Q: The target is a histidine kinase from Desulfobacterales, possibly a single domain of it.

Target sequence: MENIDDLKKRLEVLGDKIREVKKRLPAHSVKPHQLMSLFELEDEYDDVLLKIRKIKQGQQGGRTTTTT

Starting minibinder: NNNSYVGVTAIFSAGGIPARMTLLYQSPNMGRFLFDVIDLDTGEEVFAAFKRREDGSYDREVYYASEDVDLSDEEKEAVYEMAEEFIEIIENQ

In silico complex, binder last:
Amino acid sequence: MENIDDLKKRLEVLGDKIREVKKRLPAHSVKPHQLMSLFELEDEYDDVLLKIRKIKQGQQGGRTTTTT
Amino acid sequence: NNNSYVGVTAIFSAGGIPARMTLLYQSPNMGRFLFDVIDLDTGEEVFAAFKRREDGSYDREVYYASEDVDLSDEEKEAVYEMAEEFIEIIENQ
Repeated sequence: MENIDDLKKRLEVLGDKIREVKKRLPAHSVKPHQLMSLFELEDEYDDVLLKIRKIKQGQQGGRTTTTT
Repeated sequence: NNNSYVGVTAIFSAGGIPARMTLLYQSPNMGRFLFDVIDLDTGEEVFAAFKRREDGSYDREVYYASEDVDLSDEEKEAVYEMAEEFIEIIENQ
């Protein structure tokens, strides 16, 4: 079962990889595999972020403190 | 995994400019698309990238396959229109 600490570590690894791929993108003569690799990493980053948000919502979803 | 349309190629025309478009990347949640776009008259190649925003619109960008290619804003809009038509076909399958 995935937990928040493992997901946060994965998010850091993915963020580092995304930054490195973006640094290597040329201003011109871009190769399609560079873009596909970047998009795969960004999709995985977003998926991990969504998983973290769902866990935090489940930890908080049993009680509301908001009144109007 | 629903149907992936990666590798599907179609010919589009915008303003009388025929282009061959191939889907190179389709994210599992359909949040990102990447197209290879080749102008059939000139052979010029660009990559059109799309990222869906929270409001359902797209961030759109062109990447250049060579140093000798540069699209005007009008040409970019034609590329985007063709790719958005392709995306609508994909999303309505």

A: All the structures and binding effects here are computed rather than measured, and may be mistaken.

Q: The first candidate changes the binder's alanine 65 to valine. What happens?

A: The edit is expected to reduce affinity. Ala65, in a loop, only grazes the target's Ser29 and Val30. Valine adds a backbone hydrogen bond to Ser29, and binder Glu54 gains a salt bridge with target Arg53, so the contacts don't explain the decline. The starting design remains the parent.

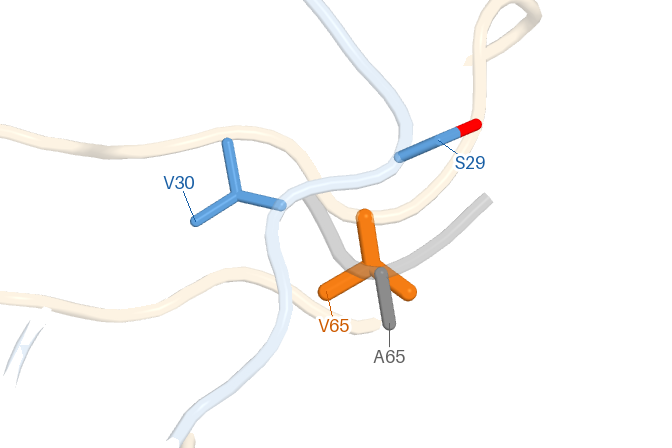
Alanine 65 to valine near target Ser29 and Val30, with the old side chain gray, the new one orange and target residues blue. The close-ups each come from a single predicted structure, whose polar contacts are dashed; some don't hold up in repeat predictions, and the text doesn't count them.

Q: What about asparagine 1 to serine, serine 4 to proline and asparagine 29 to lysine together?

A: Predicted binding is stronger, and this becomes the parent. All three lie in loops, where the old residues had no steady target contact. Ser1 and Pro4 still have none, but the positive Lys29 pairs with target Asp47, and binder Met30 now rests against target Leu50. The salt bridge plausibly helps, though no edit is tested alone.

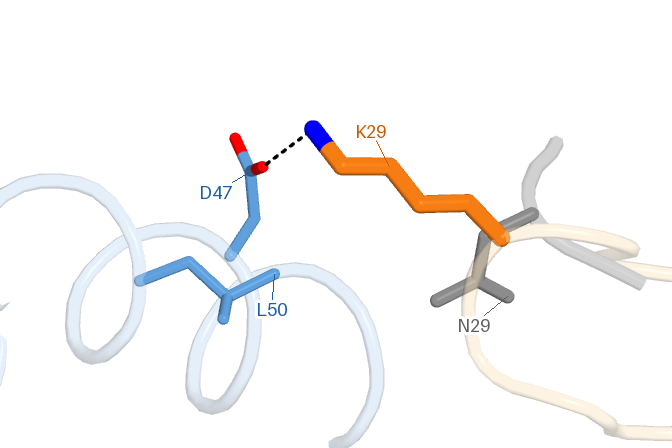
Asparagine 29 to lysine, with target Asp47 and Leu50.

Q: And leucine 34 to aspartate?

A: Predicted binding is far weaker. Leu34, on strand 3, lies against the target's helical Leu35 and Phe39. Aspartate keeps only Phe39, and binder Met30 leaves target Leu50. Placing a charge against this nonpolar patch is probably costly.

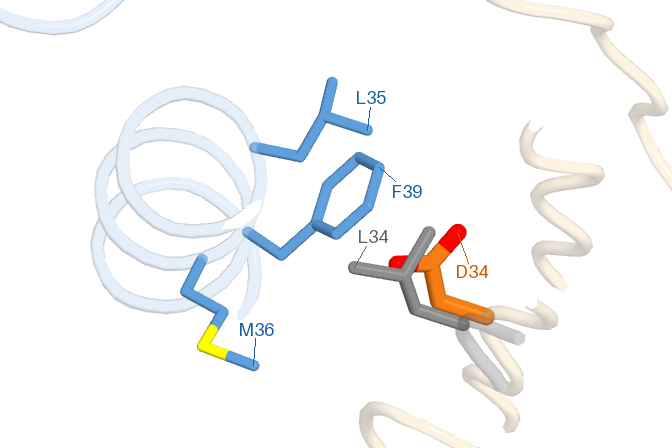
Leucine 34 to aspartate, with target Leu35, Met36 and Phe39.

Q: How do lysine 29 to proline, arginine 32 to tryptophan and alanine 49 to glycine fare?

A: Predicted binding is essentially unchanged, so the parent stays. On strand 3, Trp32 gives up arginine's salt bridges to target Glu42 and Asp43, but hydrogen-bonds to both and still covers Phe39. Pro29 loses target Asp47, Gly49 hardly reaches Phe39, and binder Met30 leaves the target's aspartates. Binder Ser27 and Lys51 gain contacts with Asp43, so gains may offset losses.

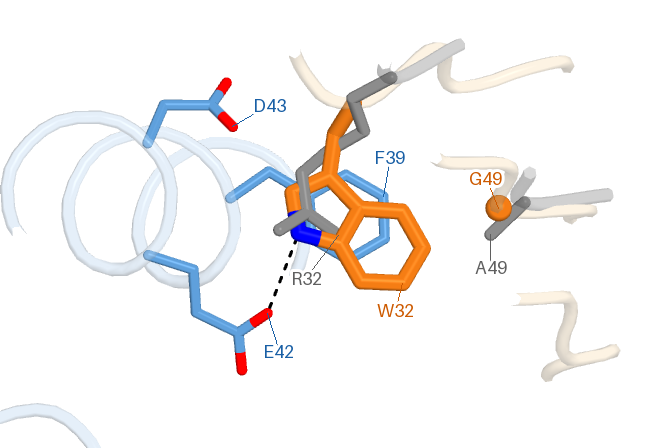
Arginine 32 to tryptophan and alanine 49 to glycine, with target Phe39, Glu42 and Asp43.

Q: What does tyrosine 63 to aspartate do?

A: It is expected to reduce affinity sharply. The ring of Tyr63, on strand 5, meets target Val30, Leu35 and Phe39, whereas aspartate holds none of them. Neighboring Tyr64 picks up Val30 and Leu35 but loses its backbone hydrogen bonds to target Ser29 and Val30. The ring seems to help seat this strand.

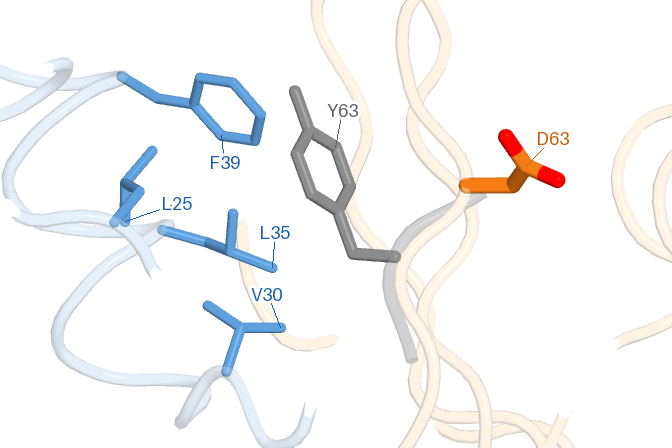
Tyrosine 63 to aspartate, with target Leu25, Val30, Leu35 and Phe39.

Q: Next door, what about tyrosine 64 to isoleucine?

A: Predicted binding is weaker. Isoleucine preserves those backbone bonds and the contact with target His28, although binder Glu67 loses His28 and a few contacts form elsewhere. An aromatic ring may suit the histidine better, but the contacts leave the cause unclear.

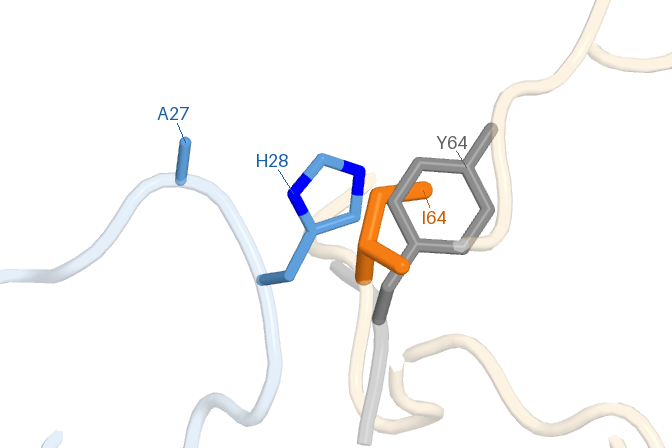
Tyrosine 64 to isoleucine, with target Ala27 and His28.

Q: Suppose we combine alanine 49 to isoleucine, alanine 65 to serine and serine 66 to threonine?

A: Together they are expected to reduce affinity. Position 49, on strand 4, still touches target Phe39, and the two loop residues still just brush the target's His28 to Val30 stretch. The added bulk brings no new partners, and nothing in the contacts accounts for the drop.

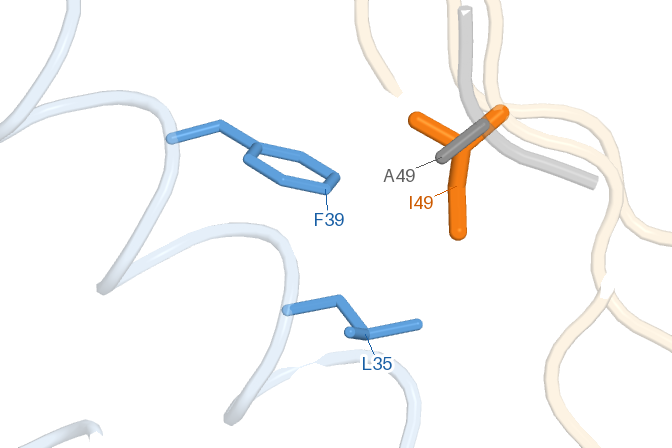
Alanine 49 to isoleucine, with target Leu35 and Phe39.

Q: And methionine 30 to glycine, alanine 49 to serine and glutamate 67 to proline?

A: This candidate's predicted binding is weaker. Met30 reaches from its loop across target Asp43, Asp46, Asp47 and Leu50, and glycine, lacking a side chain, loses them all. Ser49 and Pro67 keep their positions' contacts, while binder Arg32 gains target Asp46 and binder Tyr25 loses target Met36. Removing the methionine is a likely cause, though it is not isolated.

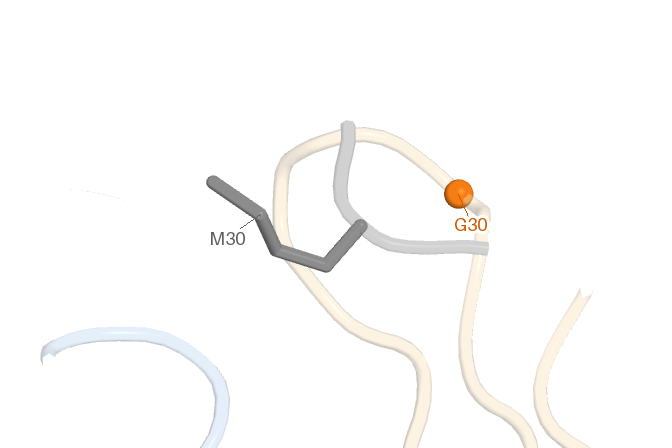
Methionine 30 to glycine, with the old binder laid onto the new pose and no target residue close enough to draw.

Q: What comes of arginine 32 to methionine alone?

A: A large fall in affinity is predicted. Methionine lies against target Phe39, Glu42 and Asp43, but forms no salt bridges. Binder Met30 also leaves the aspartates, though that happened in the tryptophan candidate too. Arginine and tryptophan can both donate hydrogen bonds, which suggests that these acids need a polar partner.

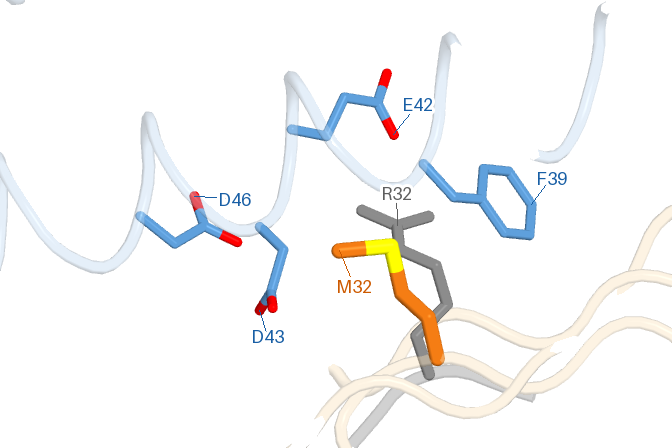
Arginine 32 to methionine, with target Phe39, Glu42, Asp43 and Asp46.

Q: How about serine 27 to arginine, lysine 51 to arginine and glutamate 67 to valine?

A: The set is expected to reduce affinity. Arg27, on strand 2, contacts target Asp43 and pairs with Asp47, while binder Lys29 loses that same partner and Met30 loses target Leu50. Arg51 retains lysine's bridge to target Asp46, and Val67 stays on target His28. The extra charge may simply displace an existing pairing.

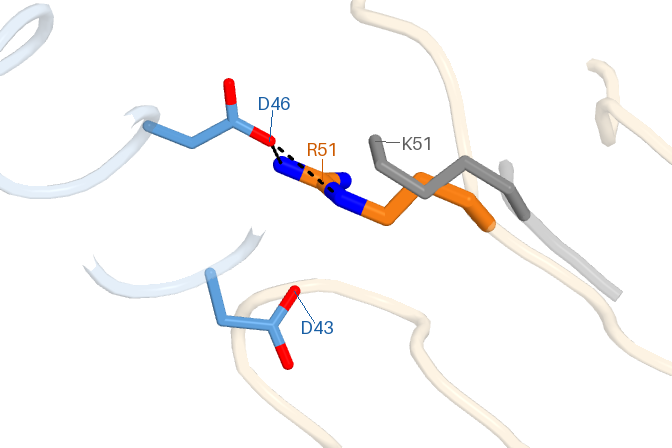
Lysine 51 to arginine, with target Asp43 and Asp46.

Q: And lysine 29 to tyrosine, leucine 34 to methionine and lysine 51 to arginine?

A: Binding is predicted to be weaker. Tyr29 forfeits the bridge to target Asp47, and binder Met30 slips off target Leu50. Met34 adds target Met36 to leucine's contacts, and Arg51 keeps target Asp46. The lost bridge may matter, but the Pro29 candidate lacked it without an overall penalty, so the cause is uncertain.

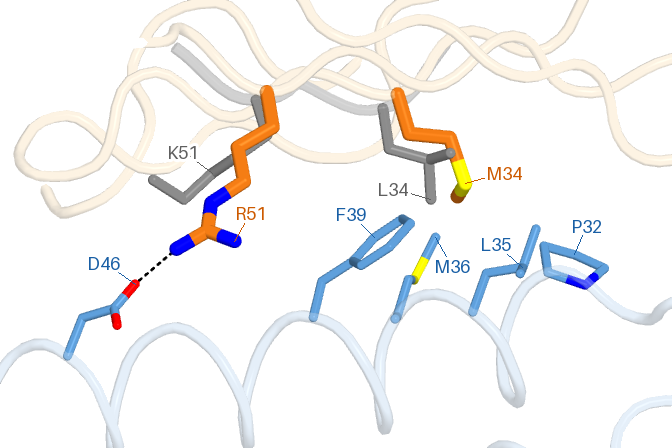
Leucine 34 to methionine and lysine 51 to arginine, with target Pro32, Leu35, Met36, Phe39 and Asp46.

Q: What does alanine 49 to serine do by itself?

A: Predicted affinity stays about level, and the parent is retained. Serine, also small, touches target Phe39 as alanine does, while binder Tyr25 loses target Met36. This points toward the other two edits as the trouble in the Gly30 candidate.

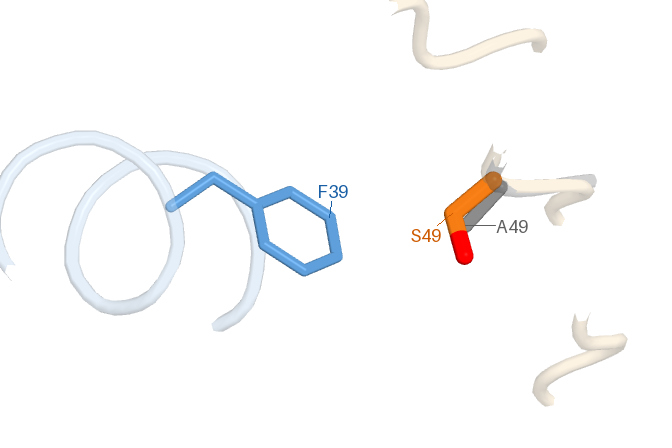
Alanine 49 to serine, with target Phe39.

Q: What follows from arginine 32 to histidine, tyrosine 63 to isoleucine and tyrosine 64 to arginine?

A: They are expected to reduce affinity greatly. His32 makes only a hydrogen bond to target Asp43, losing Phe39 and the salt bridges. Ile63 keeps only target Leu35, and Arg64 loses His28 and the backbone bonds to the target loop. Binder Lys51 also parts from target Asp46. Despite new contacts from binder Leu24 and Leu34, several anchors are disrupted at once, so no single edit can be blamed.

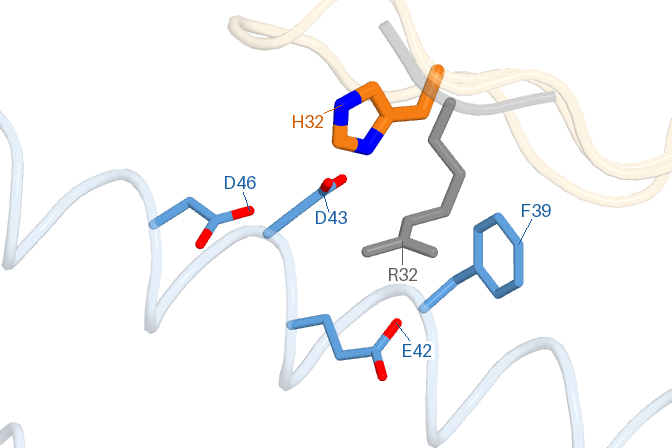
Arginine 32 to histidine, with target Phe39, Glu42, Asp43 and Asp46.

Q: And phenylalanine 47 to isoleucine?

A: Weaker binding is predicted. Both side chains, on strand 4, meet target Pro32 and Leu35, while target Met36 switches from binder Tyr25 to Leu34. The broad ring may cover this patch better, although the contacts alone don't show it.

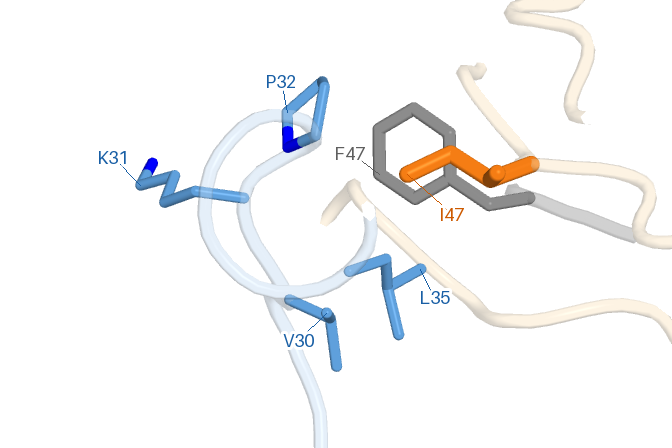
Phenylalanine 47 to isoleucine, with target Val30, Lys31, Pro32 and Leu35.

Q: What about serine 27 to asparagine?

A: It is expected to enhance affinity, and this candidate becomes the parent. Serine scarcely reaches target Asp43, whereas the longer, neutral asparagine settles against it. Binder Tyr25 loses target Met36, but Lys29 keeps its salt bridge, unlike in the Arg27 candidate. A closer polar fit probably explains the gain.

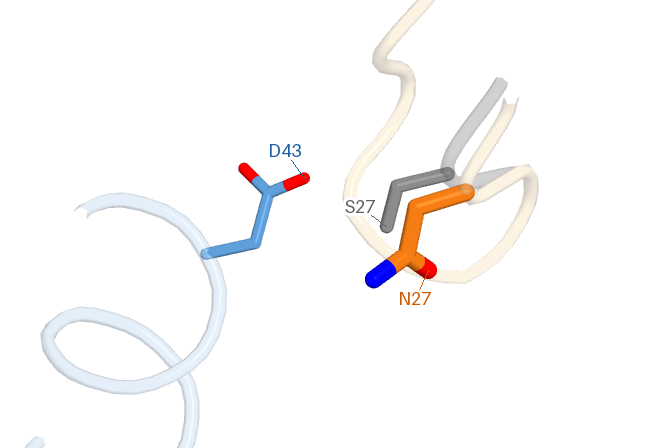
Serine 27 to asparagine, with target Asp43.

Q: And methionine 30 to arginine?

A: Predicted binding is much weaker. Arginine stays against target Asp43 and Asp46 and forms a bridge with Asp47, but binder Lys29 loses its own. As with Arg27, two positive residues may be competing for one acid, though that exchange hardly explains so large a drop.

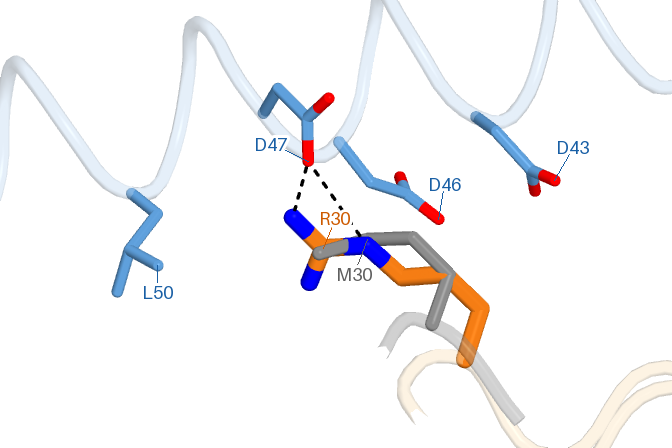
Methionine 30 to arginine, with target Asp43, Asp46, Asp47 and Leu50.

Q: Which design is best overall, and what does this target want from a binder?

A: The best carries asparagine 1 to serine, serine 4 to proline, serine 27 to asparagine and asparagine 29 to lysine. Its modelled interface is confident, and its predicted binding is stronger than the starting design's.

Final sequence: SNNPYVGVTAIFSAGGIPARMTLLYQNPKMGRFLFDVIDLDTGEEVFAAFKRREDGSYDREVYYASEDVDLSDEEKEAVYEMAEEFIEIIENQ

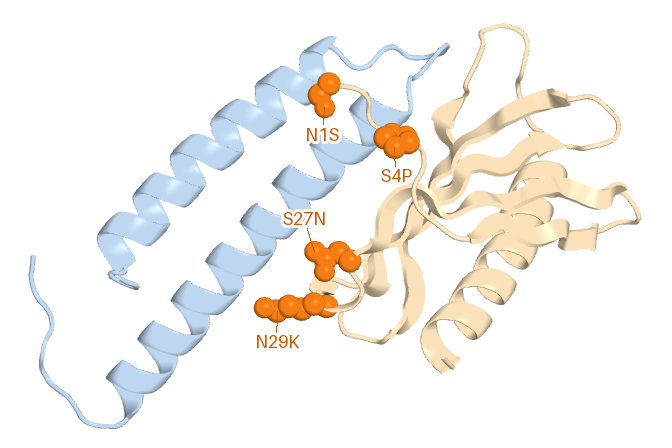
The final complex, with the target pale blue, the binder pale orange and side chains that differ from the start as orange spheres.

The predictions favor nonpolar cover for the target's Val30, Pro32, Leu35 and Phe39, supplied by binder Leu34 and the rings of Phe47 and Tyr63, with a small alanine or serine at 49. Binder Tyr64 suits the target loop, meeting His28 and bonding to the backbone of Ser29 and Val30.

Along the target's acidic helix, they favor binder Arg32 at Glu42 and Asp43, or possibly tryptophan there, and neutral Asn27 and Met30 beside Asp43. Binder Lys29 pairs with target Asp47, Lys51 with Asp46, and Tyr25 hydrogen-bonds to Asp43, though their individual contributions are untested.

They disfavor aspartate at binder positions 34 and 63, isoleucine in place of the rings at 47 and 64, valine at 65, methionine at 32, and an added arginine that takes target Asp47 away from binder Lys29.